The target is the plasmid replication, integration and excision activator from Actinomycetes; the chain modelled here may be only one domain of it.

Target sequence: MAIQGPIPVTYTMVFPHGCYIVGEVEPVKDFDASSNGRFVQSRDKQTAELVWQVAVMDGDPTLKPAQKTVAVKILAPVQPVPPQPMPGLPFTPVEFDGITVTPYVNAAGRLAYSIKVREMHAPRQTTQPAQSKASAGKDAAR

The site mixes three kinds of surface. Strand residues Q53, V54, A55, M57, T69, V70 and A71 form a largely uncharged stretch, with R110 on another strand. Helical residues P65, A66 and K68 lie alongside. Loops supply V22, G23, E24, E26, K29, F31, P90, F91 and A107, so two acidic residues sit close to greasy ones.

The binder is a nanobody, a single antibody domain that makes contact mainly through three loops, CDR1, CDR2 and CDR3. Both chains are numbered sequentially from their first residue. Every structure and every binding effect described here is computed; none has been measured.

Starting binder: EVQLVESGGGLVQAGGSLRLSCVASGIAVSKSVMAWYRQPPGNERDWVATIVKTLTFYADSVKGRFTVSRDNAKNTLYLQMNSLEPEDTATYYCWDLFDDIWGQGTLVTVSS

Backbone model:
Amino acid sequence: MAIQGPIPVTYTMVFPHGCYIVGEVEPVKDFDASSNGRFVQSRDKQTAELVWQVAVMDGDPTLKPAQKTVAVKILAPVQPVPPQPMPGLPFTPVEFDGITVTPYVNAAGRLAYSIKVREMHAPRQTTQPAQSKASAGKDAAR
Amino acid sequence: EVQLVESGGGLVQAGGSLRLSCVASGIAVSKSVMAWYRQPPGNERDWVATIVKTLTFYADSVKGRFTVSRDNAKNTLYLQMNSLEPEDTATYYCWDLFDDIWGQGTLVTVSS
């Protein structure tokens, strides 16, 4: 038996403490197809959608600093727009939909996960009624 | 393809300083998340420092002694290491988060 394809997971399974955008959304370069200063963006092999990437910081306070920054790939036909930053804060909380993970062994010989998502938006209170509203960021997309 | 090449390692006496460089190609260091790791002889690779945009993060063992920075015009990541101790002896690697790619490493030996 081998689980080799992307594994569907929920946001809470990956980021039970939430996460925050710490970089910008960038297109992923297709190095084989790019030449002579011409940029060709990578496409997902299964869906043929354009691949974007963004770095996020995991909100889990128990993680070592090296584990807090995580690369997330976004499969979308146009550049995803992150939620609006909150005034006075250096980080913007974010949630993702349509998450899949693919395990791999990295160059250090350790298990790692490639994270792909279909949508990015501001945190929502879909599972927590109004009594926790203060923890939600501004809803800029949905 | 992304390539990272470290340099600047060598033999230095305790209390001394070194500046390591990591020249990148295939990526823009300004748009990535870059880090330094080190592997002491016979041990696992340990995290040293990370830079993302203008934010920097350090392992407790190097705070106040090491500084990570980058020069976007030269597409180069730096690690300034001051007040070196024998425990800092290791092969130092730079790492790019988005591609999960390591350089070949540069050896730093700190003699007592």

In the starting model, CDR1 residue K31 lies against target E26. In CDR2, V52 meets V22, K53 meets G23, L55 meets F91 and F57 meets M57. In CDR3, L97 rests on V70 and A71, while F98 covers Q53, V54, A55 and A71, and D100 hydrogen-bonds to Y104. The framework adds V2 against F31, Y37 against A66, W47 over P65 and A66, W102 against A107, and a salt bridge from E44 to R110. This design is the first current lead.

Trial 1 makes the replacement K53Y in CDR2, and it is predicted to weaken binding. The lysine rests against target G23; the tyrosine has no reliably modelled position, so no new contact can be read. A rigid aromatic ring may suit this spot less well than a long, flexible chain. The starting design remains the current lead.

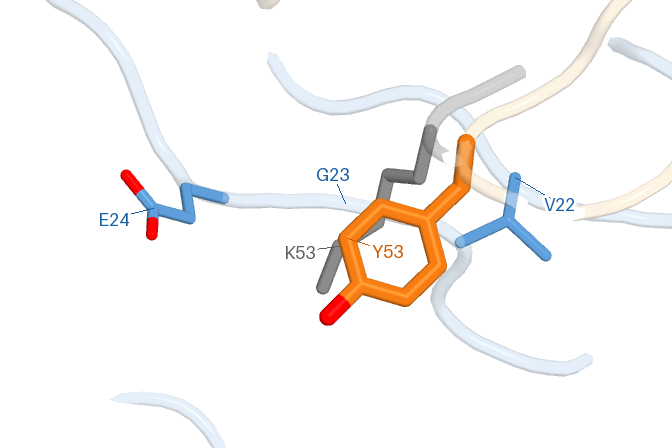
Close-up of K53Y, with the old side chain in gray, the new one in orange and target residues V22, G23 and E24 in blue. Each close-up shows one of several predicted models, with close polar atoms joined by dashes; the text goes by what most predictions agree on, which may be fewer bonds.

Trial 2 makes the replacement G26S in CDR1, which is predicted to leave binding about the same. G26 only grazes target F31, and S26 grazes F31 and K29. Serine adds just a small polar group, probably too little to matter at such a loose contact. The current lead does not change.

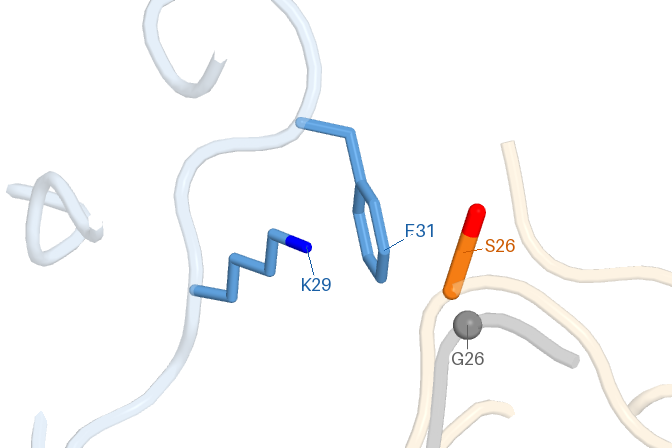
Close-up of G26S with target residues K29 and F31.

Trial 3 makes the replacement S32R in CDR1, and it is predicted to strengthen binding. S32 has no steady partner on the target, whereas R32 forms a salt bridge with E26. Elsewhere, binder F57 now also reaches P65 and F98 also reaches E26. The likeliest reason for the gain is the new pairing of opposite charges. S32R is carried forward in the new current lead.

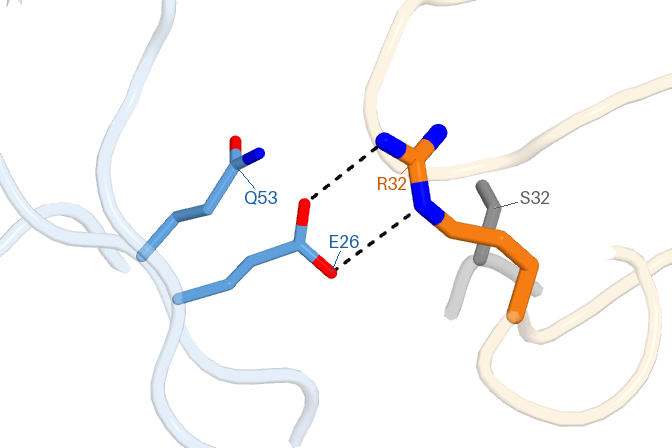
Close-up of S32R with target residues E26 and Q53.

Trial 4 makes the replacement L97Q in CDR3; binding is predicted to weaken. In the current lead, L97 lies against T69, V70 and A71 on the target strand. Q97 cannot be placed with confidence. Glutamine is close to leucine in size but polar, so it probably gives up hydrophobic contact with V70 and A71. The current lead keeps L97.

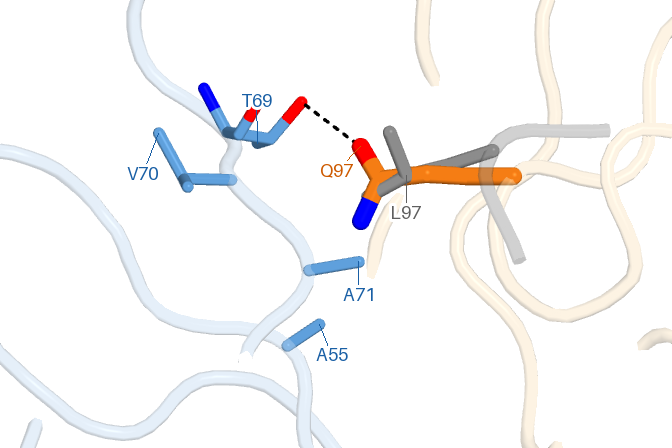
Close-up of L97Q with target residues A55, T69, V70 and A71.

Trial 5 makes the replacement R32Q in CDR1, and it is predicted to weaken binding severely. R32 holds the salt bridge with E26, and the model gives no dependable position for Q32. Glutamine is polar but uncharged, so it cannot replace that ionic pairing, which plausibly accounts for at least part of the loss. R32 stays in the current lead.

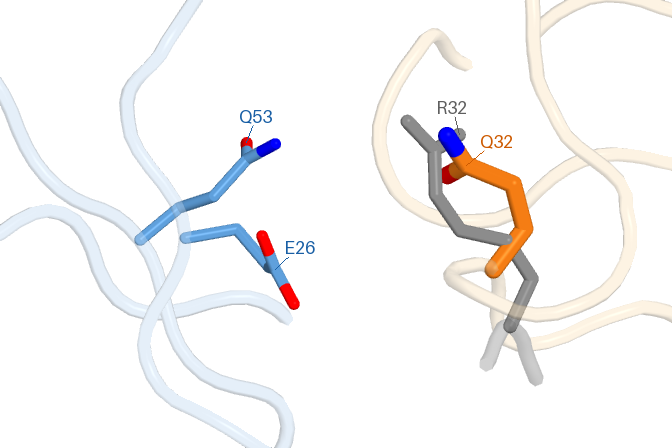
Close-up of R32Q with target residues E26 and Q53.

Trial 6 makes the replacement F57W in CDR2, which is predicted to strengthen binding. F57 already touches target M57 and P65; W57 keeps both and extends to T69. Tryptophan's larger aromatic surface is a reasonable explanation for the improvement. The current lead now carries S32R and F57W.

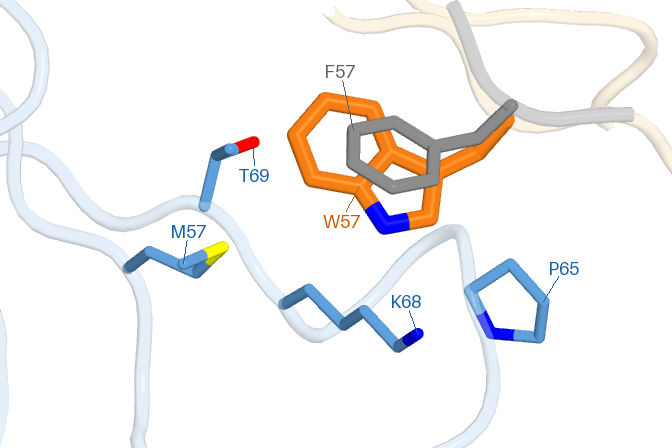
Close-up of F57W with target residues M57, P65, K68 and T69.

Trial 7 makes the replacement F98L in CDR3, and binding is predicted to strengthen. F98 covers E26, Q53, V54, A55 and A71. L98 keeps all of these except E26, so it does better with a shorter list of partners. Nearby, D99 gains a hydrogen bond to Q53, while L97 gives up its contact with A71. A smaller, non-aromatic side chain may simply fit this patch better. F98L joins the current lead.

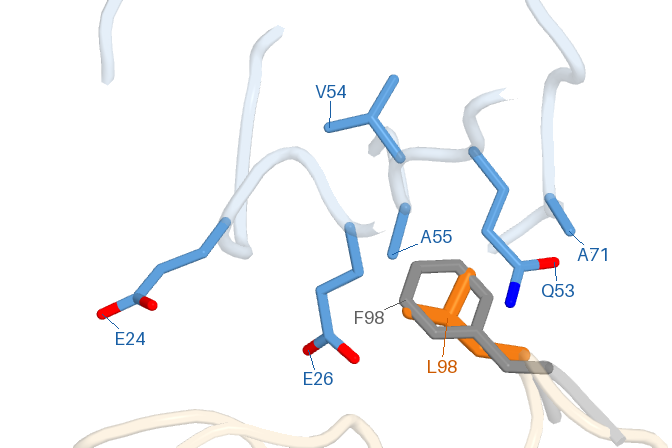
Close-up of F98L with target residues E24, E26, Q53, V54, A55 and A71.

Trial 8 makes the replacement S30R in CDR1, with no appreciable change in predicted binding. Neither S30 nor R30 has a steady contact with the target. An added positive charge probably counts for little here because it finds no partner. The current lead retains S30.

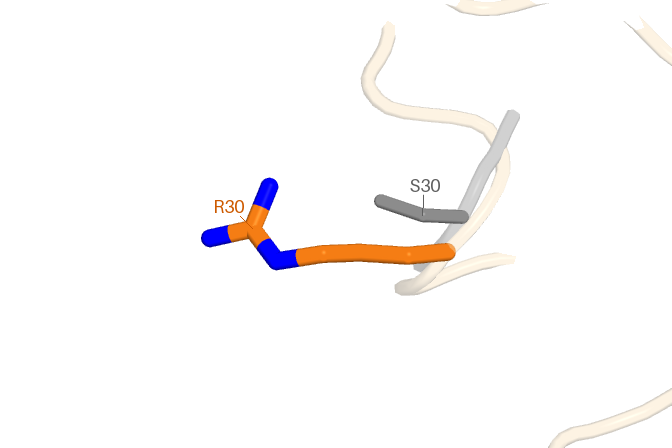
Close-up of S30R, with no target residue close enough to be drawn.

Trial 9 makes three replacements together: K31Y in CDR1, and L98W and D99E in CDR3. The combination is predicted to weaken binding severely. In the current lead, K31 lies against E24, L98 covers Q53, V54, A55 and A71, and D99 hydrogen-bonds to Q53. None of the three new side chains has a trustworthy modelled position. The blame cannot be divided among them, although tryptophan's bulk at 98 is one possible contributor. All three original residues stay.

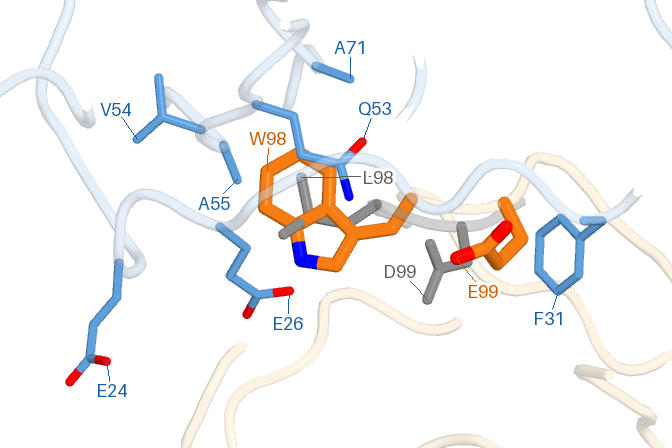
Close-up of L98W and D99E with target residues E24, E26, F31, Q53, V54, A55 and A71.

Trial 10 makes the replacement T54R in CDR2, and it is predicted to weaken binding. T54 has no steady contact with the target, and neither does R54. The contacts therefore do not explain the loss; they show only that the new charge gains no partner to repay it. The current lead keeps T54.

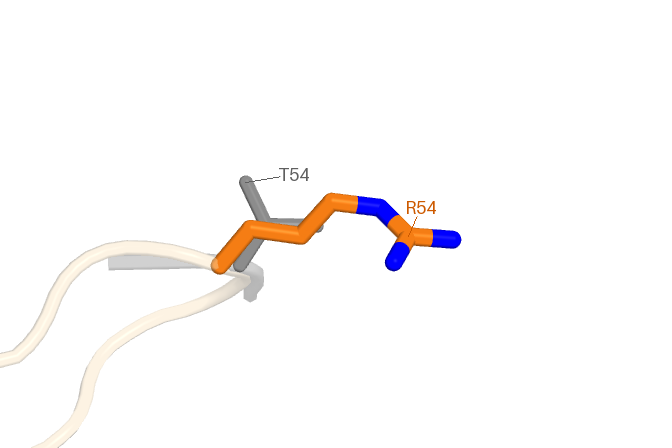
Close-up of T54R, with no target residue close enough to be drawn.

Trial 11 makes the replacement R32S in CDR1, restoring the starting residue within the current lead. It is predicted to weaken binding severely. R32 bridges to E26, while S32 has no confident placement. Serine is short and uncharged, so the salt bridge cannot survive, which is the probable cause. R32 is retained.

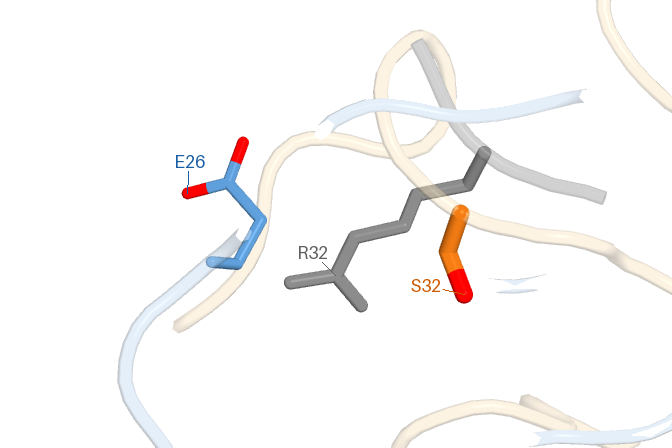
Close-up of R32S with target residue E26.

Trial 12 makes the replacement L97Y in CDR3, and a severe weakening of binding is predicted. L97 now rests on T69 and V70, and no contacts can be assigned to Y97 with confidence. Tyrosine is both larger than leucine and more polar, and either property could make it a poor substitute here. The current lead stands.

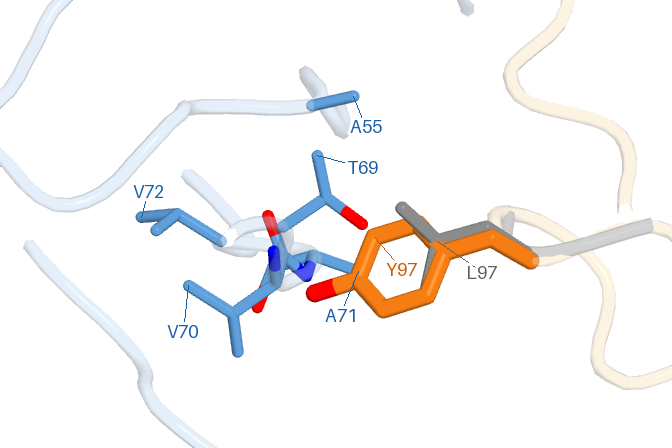
Close-up of L97Y, the variant laid onto the earlier design's pose, with target residues A55, T69, V70, A71 and V72.

Trial 13 makes the replacement L97F at the same CDR3 position, and it too is predicted to weaken binding severely. The starting contacts are again T69 and V70, and F97 also lacks a reliable position. Phenylalanine has no hydroxyl, so polarity is not needed to explain the loss; the size or shape of an aromatic ring is the likelier problem. L97 remains in the current lead.

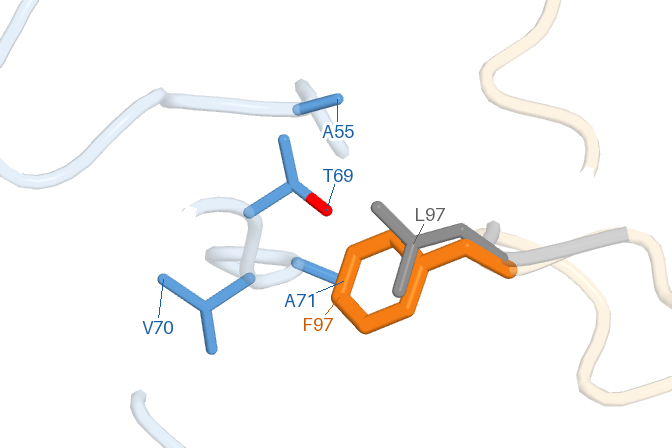
Close-up of L97F, the variant laid onto the earlier design's pose, with target residues A55, T69, V70 and A71.

Trial 14 makes the replacement L98Y in CDR3, and binding is predicted to weaken. L98 covers Q53, V54, A55 and A71. Y98 keeps those four, adds E26, and hydrogen-bonds to the backbone of E24 and A55. Yet the salt bridge between binder E1 and target K29 disappears, as does the D99 hydrogen bond to Q53. The local gains may not repay what the larger side chain disturbs elsewhere. L98 stays.

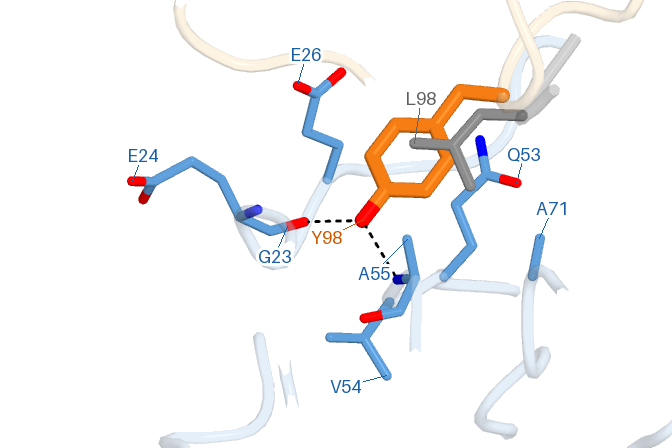
Close-up of L98Y with target residues G23, E24, E26, Q53, V54, A55 and A71.

Trial 15 makes three replacements together: K31P and R32K in CDR1, and L98I in CDR3. The set is predicted to weaken binding severely. K31 lies against E24, R32 bridges to E26, and L98 covers Q53, V54, A55 and A71; the new residues have no dependable positions. Lysine keeps the positive charge at 32 and isoleucine stays hydrophobic at 98, but with all three changed at once, the source of the loss cannot be identified. The current lead is unchanged.

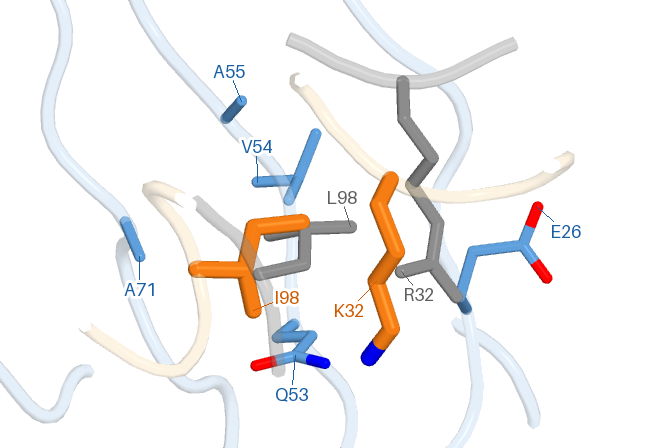
Close-up of L98I and R32K with target residues E26, Q53, V54, A55 and A71.

Trial 16 makes the replacement K53L in CDR2, and predicted binding stays about level. K53 only brushes V22 and F91, while L53 settles firmly against both, as suits a hydrophobic side chain. Target R110 also gains a hydrogen bond from the backbone of binder R45 and a salt bridge with D46. Why these additions bring no predicted benefit is not clear from the contacts. The current lead keeps K53.

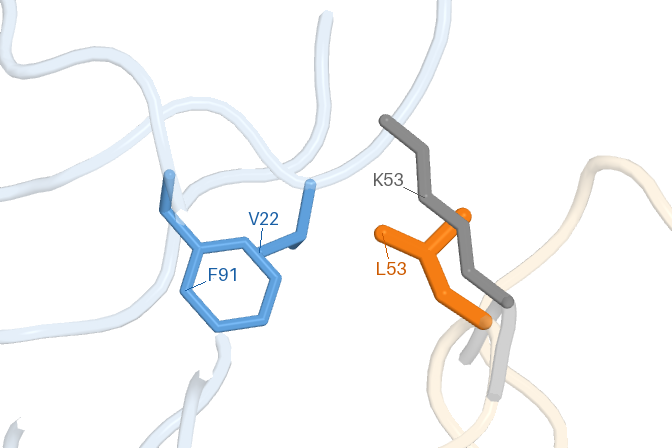
Close-up of K53L with target residues V22 and F91.

Trial 17 makes three CDR2 replacements together: T50G, K53R and Y58F. The combination is predicted to strengthen binding. T50 and G50 both lack steady target contacts. K53 brushes V22 and F91, whereas R53 lies firmly against F91; Y58 has no steady partner, while F58 grazes P65. L55 also gains M57, and D99 loses its hydrogen bond to Q53. Better contact with F91 may contribute, but the three effects cannot be separated. All three are carried forward.

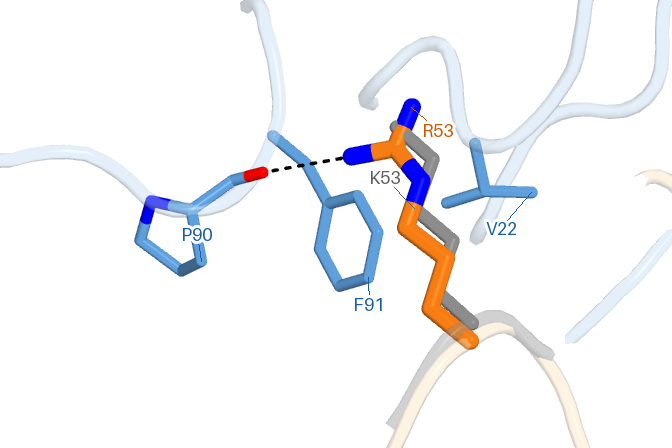
Close-up of K53R with target residues V22, P90 and F91.

The overall best is therefore the design from trial 17, which differs from the starting binder by S32R, F57W, F98L, T50G, K53R and Y58F. Its binding is predicted to be much stronger than the start's.

Final binder: EVQLVESGGGLVQAGGSLRLSCVASGIAVSKRVMAWYRQPPGNERDWVAGIVRTLTWFADSVKGRFTVSRDNAKNTLYLQMNSLEPEDTATYYCWDLLDDIWGQGTLVTVSS

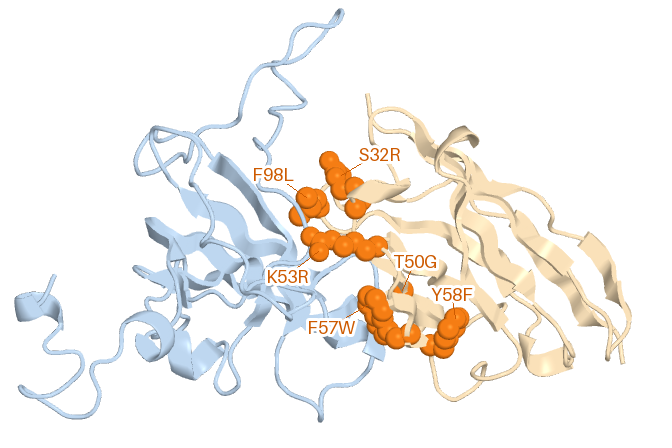
The whole final complex, with the target in pale blue, the binder in pale orange and the side chains that differ from the start as orange spheres.

The predictions favor a binder that matches each part of this surface separately. Facing E26, position 32 wants arginine: serine and glutamine both lose heavily, and lysine remains unresolved because it was tried only alongside other changes. K31, beside E24, was replaced only in losing combinations, so its own value is unknown.

Against T69 and V70, position 97 wants leucine; polar glutamine and the aromatic rings of phenylalanine and tyrosine all do worse. Over Q53, V54, A55 and A71, position 98 also favors leucine over phenylalanine or tyrosine, while tryptophan and isoleucine were never tested alone. Position 57 rewards a broad aromatic: in the final model, W57 spans M57, P65, K68 and T69 and hydrogen-bonds to the backbone of P65.

At position 53, near F91, a long, flexible side chain seems suitable. Lysine and leucine come out about equal, tyrosine does worse, and arginine appears only in a winning combination. Around these loops, V52 on V22, L55 on M57 and F91, W47 on P65 and A66, and the E44 salt bridge with R110 complete the modelled interface; none of them was varied, so keeping them is the cautious choice.

What to avoid is aromatic bulk at 97, loss of charge at 32, and arginine at 54, where it finds no partner. More contacts do not guarantee a better prediction, as L98Y and K53L both show.